Antibody recognition of a marine sediment metallopeptidase domain

The target is a metallopeptidase domain-containing protein from a marine sediment metagenome: MKTIKIGCIDYAVDIVALLEDDERNEIFGQVAYDESKIRILDRLAPQAKIATLWHEVIHAILIEAGFTGDHDEHMVSAIAHGISAVLKNNPKIEIDANNQ

The starting binder is an antibody Fv: VH: QVQLQQSDAELVKPGASVKISCKASGYTSTSNDMHWVKQKPEQGLEWIGYIHIKEGGSKYNEKFKGKATLTADKSSSTAYMQLNSLTSEDSAVYFCKMGAEGYWGQGTTLTVSS VL: DIVMTQSQKFMSTSLGNRVSVTCKASQNVDYSVAWFQQKPGQSPKTLIYSADDRHSGVPDRFTGSGSGTDFTLTINNVQSEDLAEYFCQQDYRLPDTFGGGTKLEIK

Predicted complex (target, then binder):
């Protein structure tokens, strides 16, 4: 199990077999602020898991920065997809972030 | 490379049950979900449901609840689909598909004839 | 259920040309669309997943694009082996649903 630090909080990242919202619809990812946990659905392709991770991280970043109202899911998804594509196509960015 | 091997074609009578198998081989350590898809001749594809091979959790298309039952044996990496109370409407090719990247089995033809 | 619509059932082209197969979802599916190729008597073969991620071993002349409700599979430099039927599928919200297919013919 990995952790990711967002603001001052360490979030545990769990890959789970089943993940549902309160209406029992399957969802790809979830950030649970009160548990400091991000959940990602296991059936997703690796690249989709990465995009989903960024989707939840963006929500958490916004909350930590004080944007506690509703977040535009379409815009968050677009940014998350864009970030994951940039990192996929520019591996030196990841390497630099990890001091490679 | 993942390869999916499905059981042989079946010819059965109305009212019977059939169990179709799908065995995964090759390097599959990251793919845990097995989907089942129905295709009638000259028709589109219909999603039946999926099962998580290691944990056994499943989700079904509402249209196929009661018709299909998904099970798995994680020790052999084999998924099963049982179809019950067969009618001519169940005659189709049935595919297994593993993972979101979509590795497809070769298909199992089911013919239900009186 | 989310309806996936491929408005053209048949398309015809010549070797070396570029062809685009379109797919429209009845509601937002973000990037959760896959494209499959199927030849008669064979199982489907995945070309693209997550709207624009190419499956391993698929030639780079196949590209996917789109998000939300409008998706396109583009085949550049069409080859004789591309004679097939092409399906889109969404896996954003269960049940997964498929488009009706587009048959590509080569003159």
């Amino acid at each position: 199990m990995k952790t990711i630090k967002i603001g001052c909080i360490d979030y545990a990242v769990d890959i789970v077999a089943l993940l549902e919202d309160d209406e029992r619809n399957e969802i790809f990812g979830q950030v649970a602020y009160d548990e400091s946990k991000i959940r990602i659905l296991d059936r997703l392709a690796p690249q989709a898991k990465i995009a989903t991770l960024w989707h939840e991280v963006i929500h958490a970043i916004l909350i930590e920065a004080g944007f506690t109202g509703d977040h535009d899911e379409h815009m968050v998804s677009a940014i998350a997809h864009g970030i994951s594509a940039v990192l996929k196509n520019n591996p030196k960015i990841e390497i630099d972030a990890n001091n490679q | 490379q993942v390869q999916l091997q499905q059981s042989d074609a079946e010819l059965v009578k109305p009212g019977a049950s059939v169990k179709i198998s799908c065995k995964a081989s090759g390097y599959t350590s990251t793919s845990n979900d097995m989907h089942w898809v129905k295709q009638k001749p000259e028709q589109g594809l219909e999603w039946i449901g999926y099962i998580h091979i290691k944990e056994g959790g499943s989700k079904y298309n509402e249209k196929f609840k009661g018709k299909a039952t998904l099970t798995a044996d994680k020790s052999s990496s084999t998924a099963y689909m049982q179809l019950n109370s067969l009618t001519s409407e169940d005659s189709a090719v049935y595919f297994c598909k593993m993972g979101a990247e979509g590795y497809w089995g070769q298909g199992t033809t089911l013919t239900v004839s009186s | 259920d989310i309806v996936m619509t491929q408005s053209q059932k048949f398309m015809s082209t010549s070797l070396g040309n570029r062809v685009s197969v379109t797919c429209k979802a009845s509601q937002n599916v973000d990037y959760s669309v896959a494209w499959f190729q199927q030849k008669p008597g064979q199982s489907p073969k995945t070309l693209i997943y997550s709207a624009d991620d190419r499956h391993s071993g698929v030639p780079d002349r196949f590209t996917g694009s789109g998000s939300g409700t409008d998706f396109t599979l583009t085949i550049n430099n069409v080859q004789s082996e591309d004679l097939a039927e092409y399906f889109c599928q969404q896996d954003y919200r269960l049940p997964d649903t498929f488009g009706g297919g587009t048959k590509l013919e080569i003159k």

The site spans loops bearing Ala17, Glu20, Glu26, Phe28 and Asp42 to Ala45, and helices bearing Pro46, Gln47, Ser77, His81, Ala85 and Lys88. Initially the heavy chain lies against Ala17, Asp42 and Arg43, while the light chain reaches from Glu26 and Phe28 across to the helices. Antibody positions are numbered sequentially along each chain and prefixed H: (heavy) or L: (light); unprefixed residues are the target's. All structures here are predicted, and the binding outcomes are computed from them rather than measured.

The first design changes H:lysine 59 to arginine, L:tyrosine 31 to phenylalanine, L:serine 32 to aspartate and L:aspartate 53 to arginine. I'd call it a heavy loser for predicted binding, compared with the start. Originally H:Lys59 forms a salt bridge with Glu20, and L:Asp53 with Lys88. Arginine at L:53 would set like charges together, but the variant has no reliable pose to confirm this.

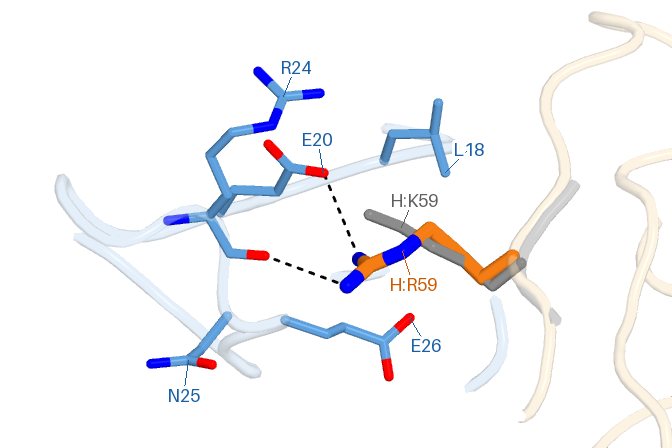
H:lysine 59 to arginine near Glu20 and Glu26, with the old side chain gray, the new one orange and target residues blue. These views use one predicted model apiece and draw its polar contacts as dashes; the description keeps to bonds found in a majority of the models.

With H:tyrosine 50 to proline, L:serine 32 to glycine, L:serine 50 to arginine and L:leucine 94 to valine applied, predicted binding is greatly reduced. Proline cannot reproduce the hydrogen bond H:Tyr50 makes to Glu26, and offers Arg43 no aromatic face. The complex is again too uncertain to identify a cause, and the start remains the running best.

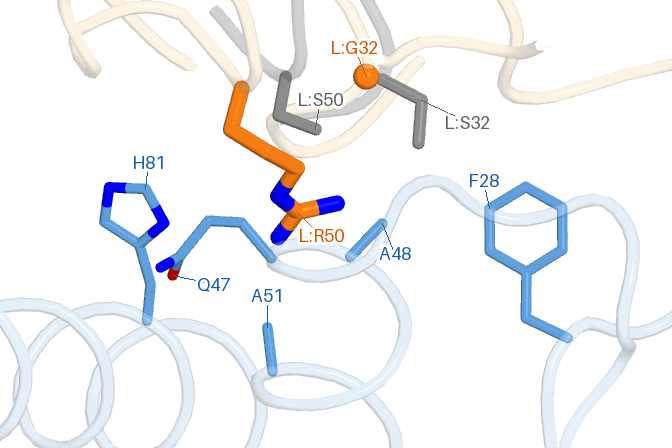
L:serine 50 to arginine and L:serine 32 to glycine, near Phe28, Gln47 and Ala48.

The computed binding call for H:aspartate 33 to threonine is a gain, and this design becomes the running best. Both side chains, in CDR-H1, pack against Arg43 without a salt bridge. Alongside, H:Asn32 gains a backbone hydrogen bond to Asp42, and H:His52 now packs against that residue. Removing a negative charge near Asp42 plausibly lets the heavy chain settle closer.

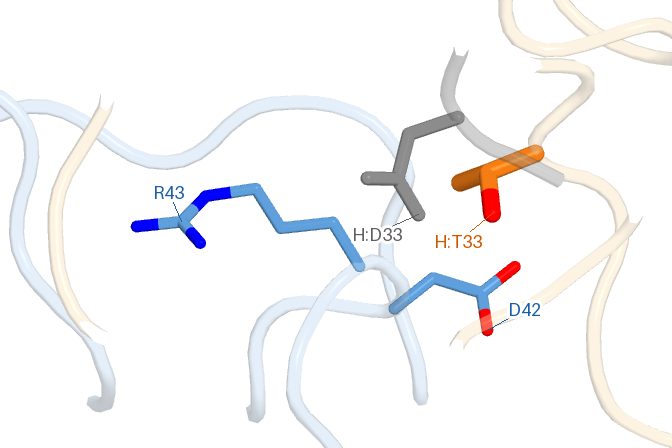
H:aspartate 33 to threonine beside Asp42 and Arg43.

Next come H:alanine 100 to leucine, L:serine 50 to arginine, L:tyrosine 92 to serine and L:arginine 93 to histidine. I'd call this set a clear loser, by a wide predicted margin. In the running best, H:Ala100 fits against Ala45, L:Ser50 bonds to the Gln47 backbone, and L:Tyr92 and L:Arg93 rest on Phe28. The changes enlarge two small contact residues and remove an aromatic partner of Phe28, though no dependable pose shows which matters.

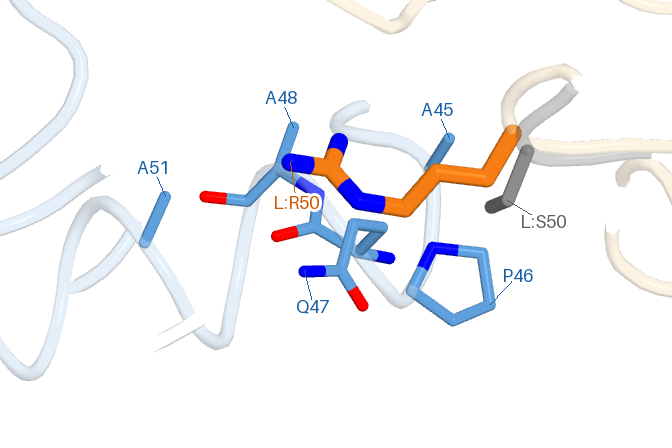
L:serine 50 to arginine near Gln47 and Ala48, with the variant laid onto the earlier pose.

With H:tyrosine 50 to phenylalanine, H:glutamate 101 to arginine, L:tyrosine 31 to tryptophan and L:aspartate 91 to isoleucine applied, modelled binding falls sharply. The original residues contact Arg43, Pro46 and Gln47, near the middle of the site. Losing two acidic groups may disfavor the approach to Arg43, but the new placement is unresolved.

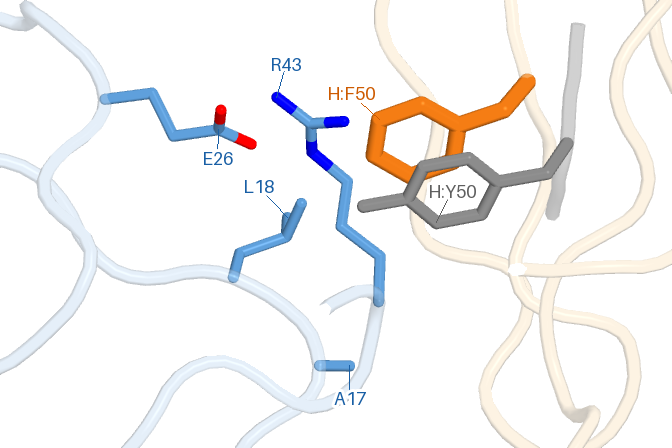
H:tyrosine 50 to phenylalanine near Glu26 and Arg43.

The binding call for H:serine 31 to glycine, H:threonine 33 to valine, H:tyrosine 50 to alanine and L:leucine 94 to tyrosine is a predicted loss. H:Val33 and L:Tyr94 still pack against Arg43, but H:Ala50 no longer holds contact with it. The antibody shifts, losing the H:Asn32 backbone bond to Asp42 and the hold of L:Asp30 on His81. New light-chain contacts apparently do not compensate.

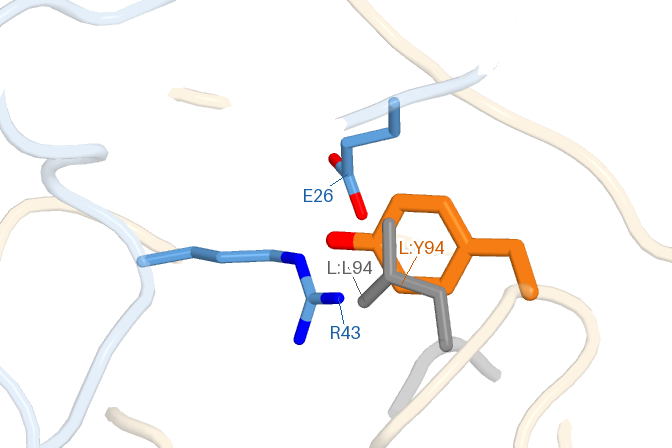
L:leucine 94 to tyrosine beside Glu26 and Arg43.

Another design combines H:serine 31 to alanine, H:asparagine 32 to threonine, L:serine 50 to alanine and L:aspartate 52 to glutamine. I'd call it a substantial loser for expected binding. The H:32 backbone bond to Asp42, the L:50 bond to Gln47 and the L:52 salt bridge with Lys88 all disappear. Alanine has no hydroxyl and glutamine no charge, so these modest changes probably remove useful polar anchors.

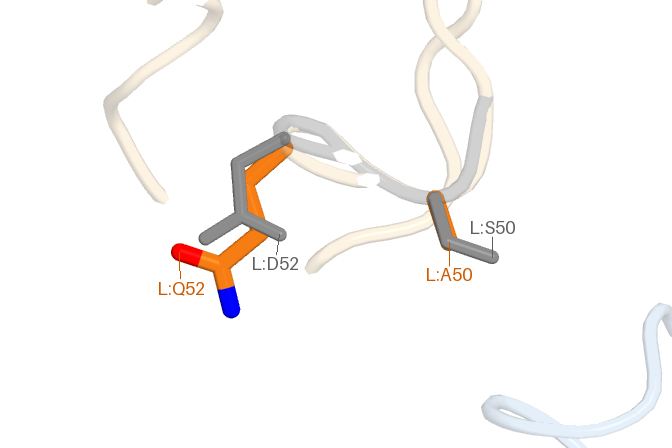
L:serine 50 to alanine and L:aspartate 52 to glutamine, with the old binder laid onto the new pose and no target residue close enough to draw.

With L:tyrosine 49 to phenylalanine, L:aspartate 91 to arginine, L:tyrosine 92 to histidine and L:leucine 94 to glutamine applied, binding is predicted to be much weaker. L:Gln94 finds a hydrogen bond to Glu26, but positions L:91 and L:92 lose their backbone bonds to Arg43, and L:His92 only grazes Phe28. CDR-L3 seems to trade a central grip for a peripheral one.

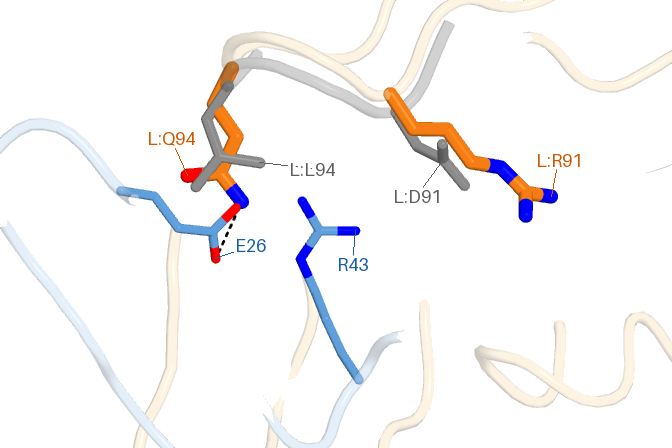
L:leucine 94 to glutamine and L:aspartate 91 to arginine near Glu26 and Arg43, with the old binder laid onto the new pose.

The modelled binding call for L:serine 32 to threonine, L:tyrosine 49 to arginine, L:arginine 93 to serine and L:leucine 94 to arginine is a large loss. L:Arg94 leaves Arg43 for a salt bridge with Glu26, and L:Thr32 meets Phe28 as L:Ser93 lets go of it. The pose moves, and both L:49 and H:Glu101 stop packing against Pro46. The added ion pair may come at the expense of the overall fit.

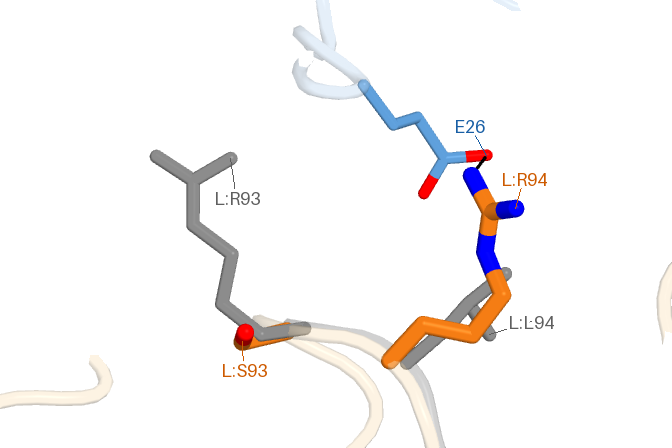
L:leucine 94 to arginine and L:arginine 93 to serine near Glu26, with the old binder laid onto the new pose.

Consider now H:threonine 33 to serine, H:glutamate 55 to valine, L:tyrosine 49 to tryptophan and L:leucine 94 to phenylalanine. I'd call the combination a heavy loser in the prediction. Each replacement keeps its partner, and the larger rings add contacts, L:Trp49 with Ala45 and L:Phe94 with Glu26. Yet H:Asn32 loses its backbone bond to Asp42 and L:Asp30 its bond to His81, suggesting that the altered packing displaces other loops.

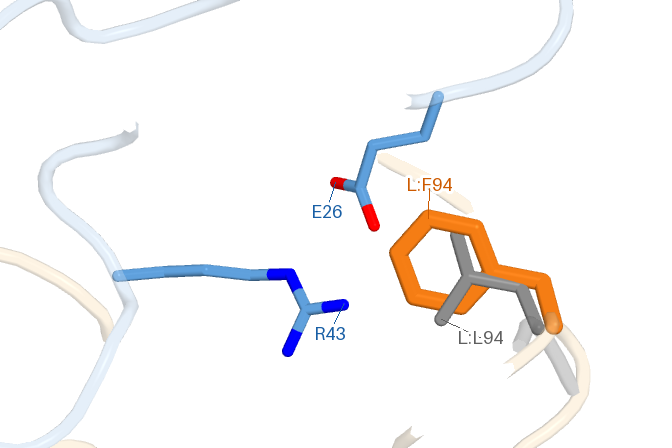
L:leucine 94 to phenylalanine near Glu26 and Arg43, with the old binder laid onto the new pose.

With H:glycine 57 to alanine, L:aspartate 30 to arginine, L:tyrosine 31 to phenylalanine and L:arginine 93 to isoleucine applied, predicted binding is enhanced, and all four changes enter the running best. In CDR-L1, L:Arg30 still packs against His81 but hydrogen-bonds to Ser77 instead. L:Phe31 keeps the contact with Gln47 and adds Ala85, whose methyl group suits a nonpolar ring. H:Ala57 and L:Ile93 merely brush the target. The helical contacts offer a plausible explanation, but no change is isolated, and L:Phe31 also appears in the first design, which fares poorly.

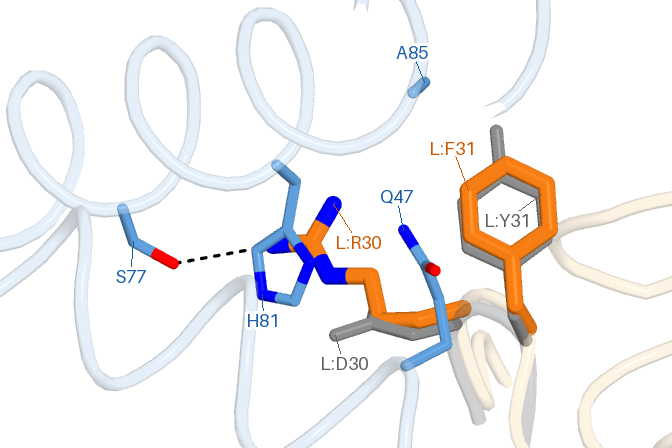
L:tyrosine 31 to phenylalanine and L:aspartate 30 to arginine, with Gln47, Ser77, His81 and Ala85.

The computed binding call for L:aspartate 91 to methionine, against this new running best, is a loss. The CDR-L3 aspartate makes a backbone hydrogen bond to Arg43, whereas methionine packs against Ala45 instead. Although the bond involves backbone, a short acidic side chain may help position the loop beside the positively charged arginine.

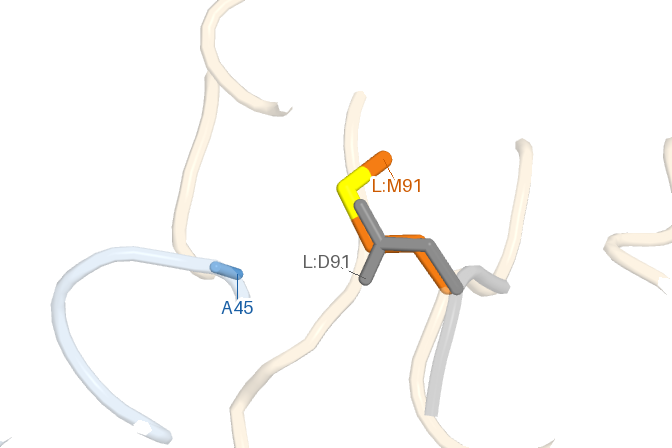
L:aspartate 91 to methionine beside Ala45.

I'd call L:aspartate 91 to tyrosine a loser for predicted binding, and by a large margin. It likewise exchanges the Arg43 bond for packing on Ala45, but the disturbance spreads: H:Glu101 leaves Pro46, and the contacts of CDR-H1 with Asp42 rearrange. A rigid ring is probably harder to accommodate here than flexible methionine.

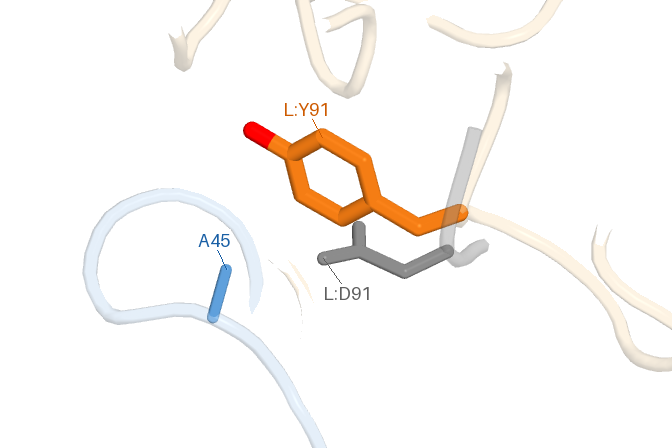
L:aspartate 91 to tyrosine beside Ala45.

With H:asparagine 32 to tyrosine applied, expected binding is greatly reduced. The backbone bond to Asp42 gives way to a glancing contact, while neighboring H:Ser31 switches from packing against Asp42 to hydrogen bonding with it. Asparagine may support a loop shape that the bulky ring cannot preserve.

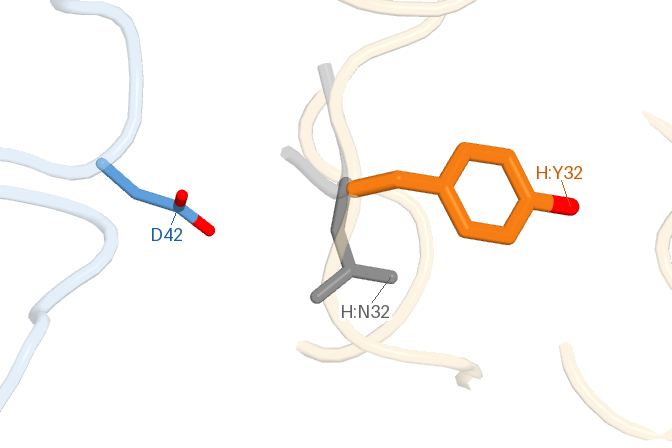
H:asparagine 32 to tyrosine beside Asp42.

The binding call for H:glutamate 55 to serine is a modelled loss. Glutamate in CDR-H2 packs against Ala17, which serine scarcely reaches, and H:Ser31 also stops packing against Asp42. Since alanine offers no charged partner, the useful feature is probably the length of the glutamate side chain.

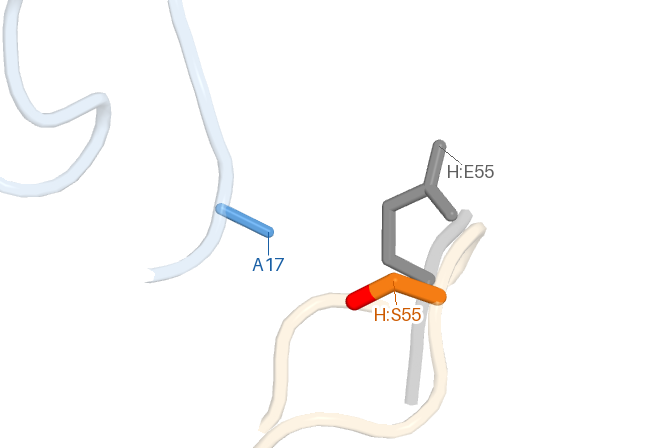
H:glutamate 55 to serine beside Ala17.

I'd call L:leucine 94 to phenylalanine, now made alone, a substantial loser for computed binding. The ring packs against Arg43 as leucine does, so the local contact does not explain the result. Farther away, L:Arg30 loses its packing on His81, and L:Phe31 on Gln47 and Ala85. Extra bulk may tilt the light chain off the helices.

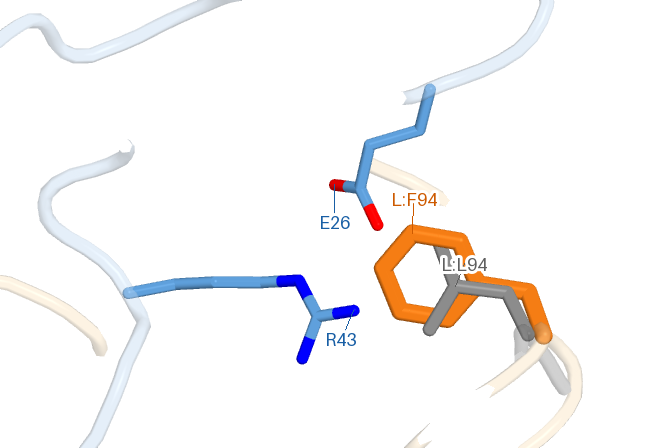
L:leucine 94 to phenylalanine near Glu26 and Arg43, with the old binder laid onto the new pose.

With L:arginine 30 to asparagine, L:serine 32 to leucine, L:serine 50 to alanine and L:aspartate 91 to arginine applied, predicted binding drops steeply. The shorter L:Asn30 holds neither Ser77 nor His81, L:Ala50 loses the bond to Gln47, and L:Phe31 leaves Ala85 for Ala48 and Ala51. L:Leu32 picks up Phe28, and L:Arg91 retains the backbone bond to Arg43. That bond therefore does not require aspartate, and appears insufficient when other anchors are lost.

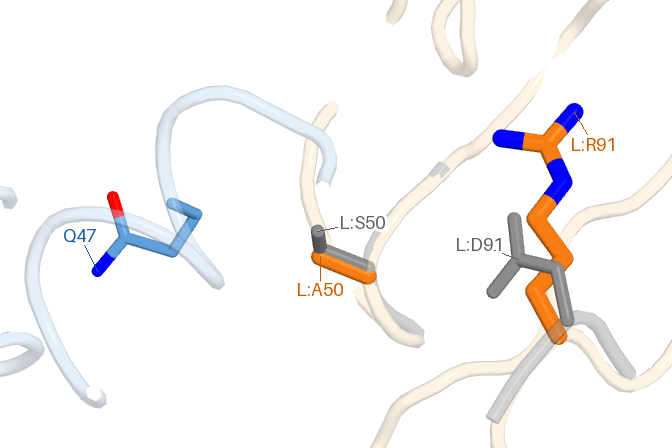
L:serine 50 to alanine and L:aspartate 91 to arginine, with Gln47 drawn and the old binder laid onto the new pose.

The computed binding call for H:histidine 52 to valine is a large loss. Histidine packs against both Ala17 and Asp42 and hydrogen-bonds to the latter. Valine keeps only Ala17, and H:Ser31 also loses its packing on Asp42. A carboxylate has little to gain from a hydrocarbon side chain, which likely explains the cost.

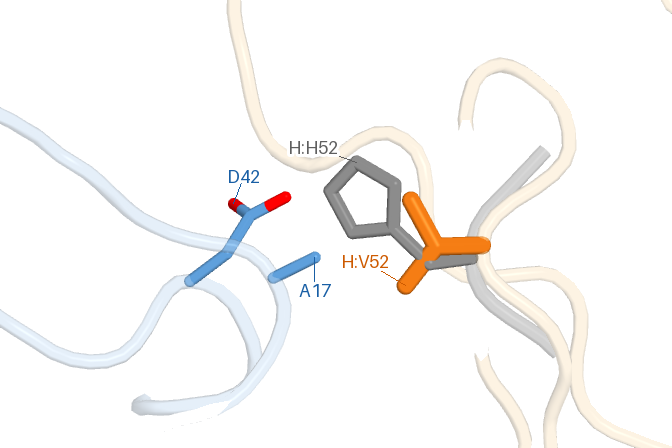
H:histidine 52 to valine beside Ala17 and Asp42.

The best design overall carries H:Thr33, H:Ala57, L:Arg30, L:Phe31 and L:Ile93. It is predicted to bind far better than the start, with moderate confidence in the modelled interface: VH: QVQLQQSDAELVKPGASVKISCKASGYTSTSNTMHWVKQKPEQGLEWIGYIHIKEGASKYNEKFKGKATLTADKSSSTAYMQLNSLTSEDSAVYFCKMGAEGYWGQGTTLTVSS VL: DIVMTQSQKFMSTSLGNRVSVTCKASQNVRFSVAWFQQKPGQSPKTLIYSADDRHSGVPDRFTGSGSGTDFTLTINNVQSEDLAEYFCQQDYILPDTFGGGTKLEIK

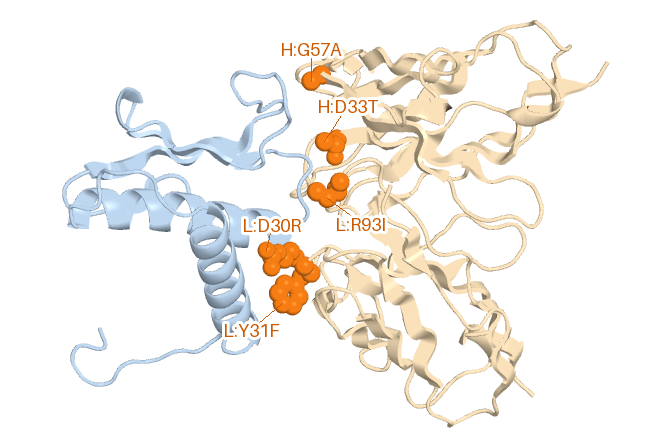
The whole final complex, with the target pale blue, the binder pale orange and side chains that differ from the start as orange spheres.

The predictions favor a binder that encloses Asp42 and Arg43 while staying seated on the helices. Single changes give the firmest guidance: neutral threonine over aspartate at H:33, compact asparagine at H:32, hydrogen-bonding histidine at H:52, a side chain long enough to reach Ala17 at H:55, short acidic aspartate at L:91, and leucine rather than phenylalanine at L:94.

Evidence for the rest comes from grouped changes and is less certain. The favored arrangement has aromatic residues at H:50 and L:92 against Arg43 and Phe28, a long hydrogen-bond donor at L:30 for Ser77, a nonpolar ring at L:31 for Ala85, and a small hydroxyl-bearing residue at L:50 for the Gln47 backbone. Charges are paired, H:Lys59 with Glu20 and L:Asp52 and L:Asp53 with Lys88. The predictions discourage bulky rings at H:32, L:91 and L:94, removal of the polar partner of Asp42, and new contacts with Glu26 or Ala45 that come at the cost of the hold on Arg43 or the helices.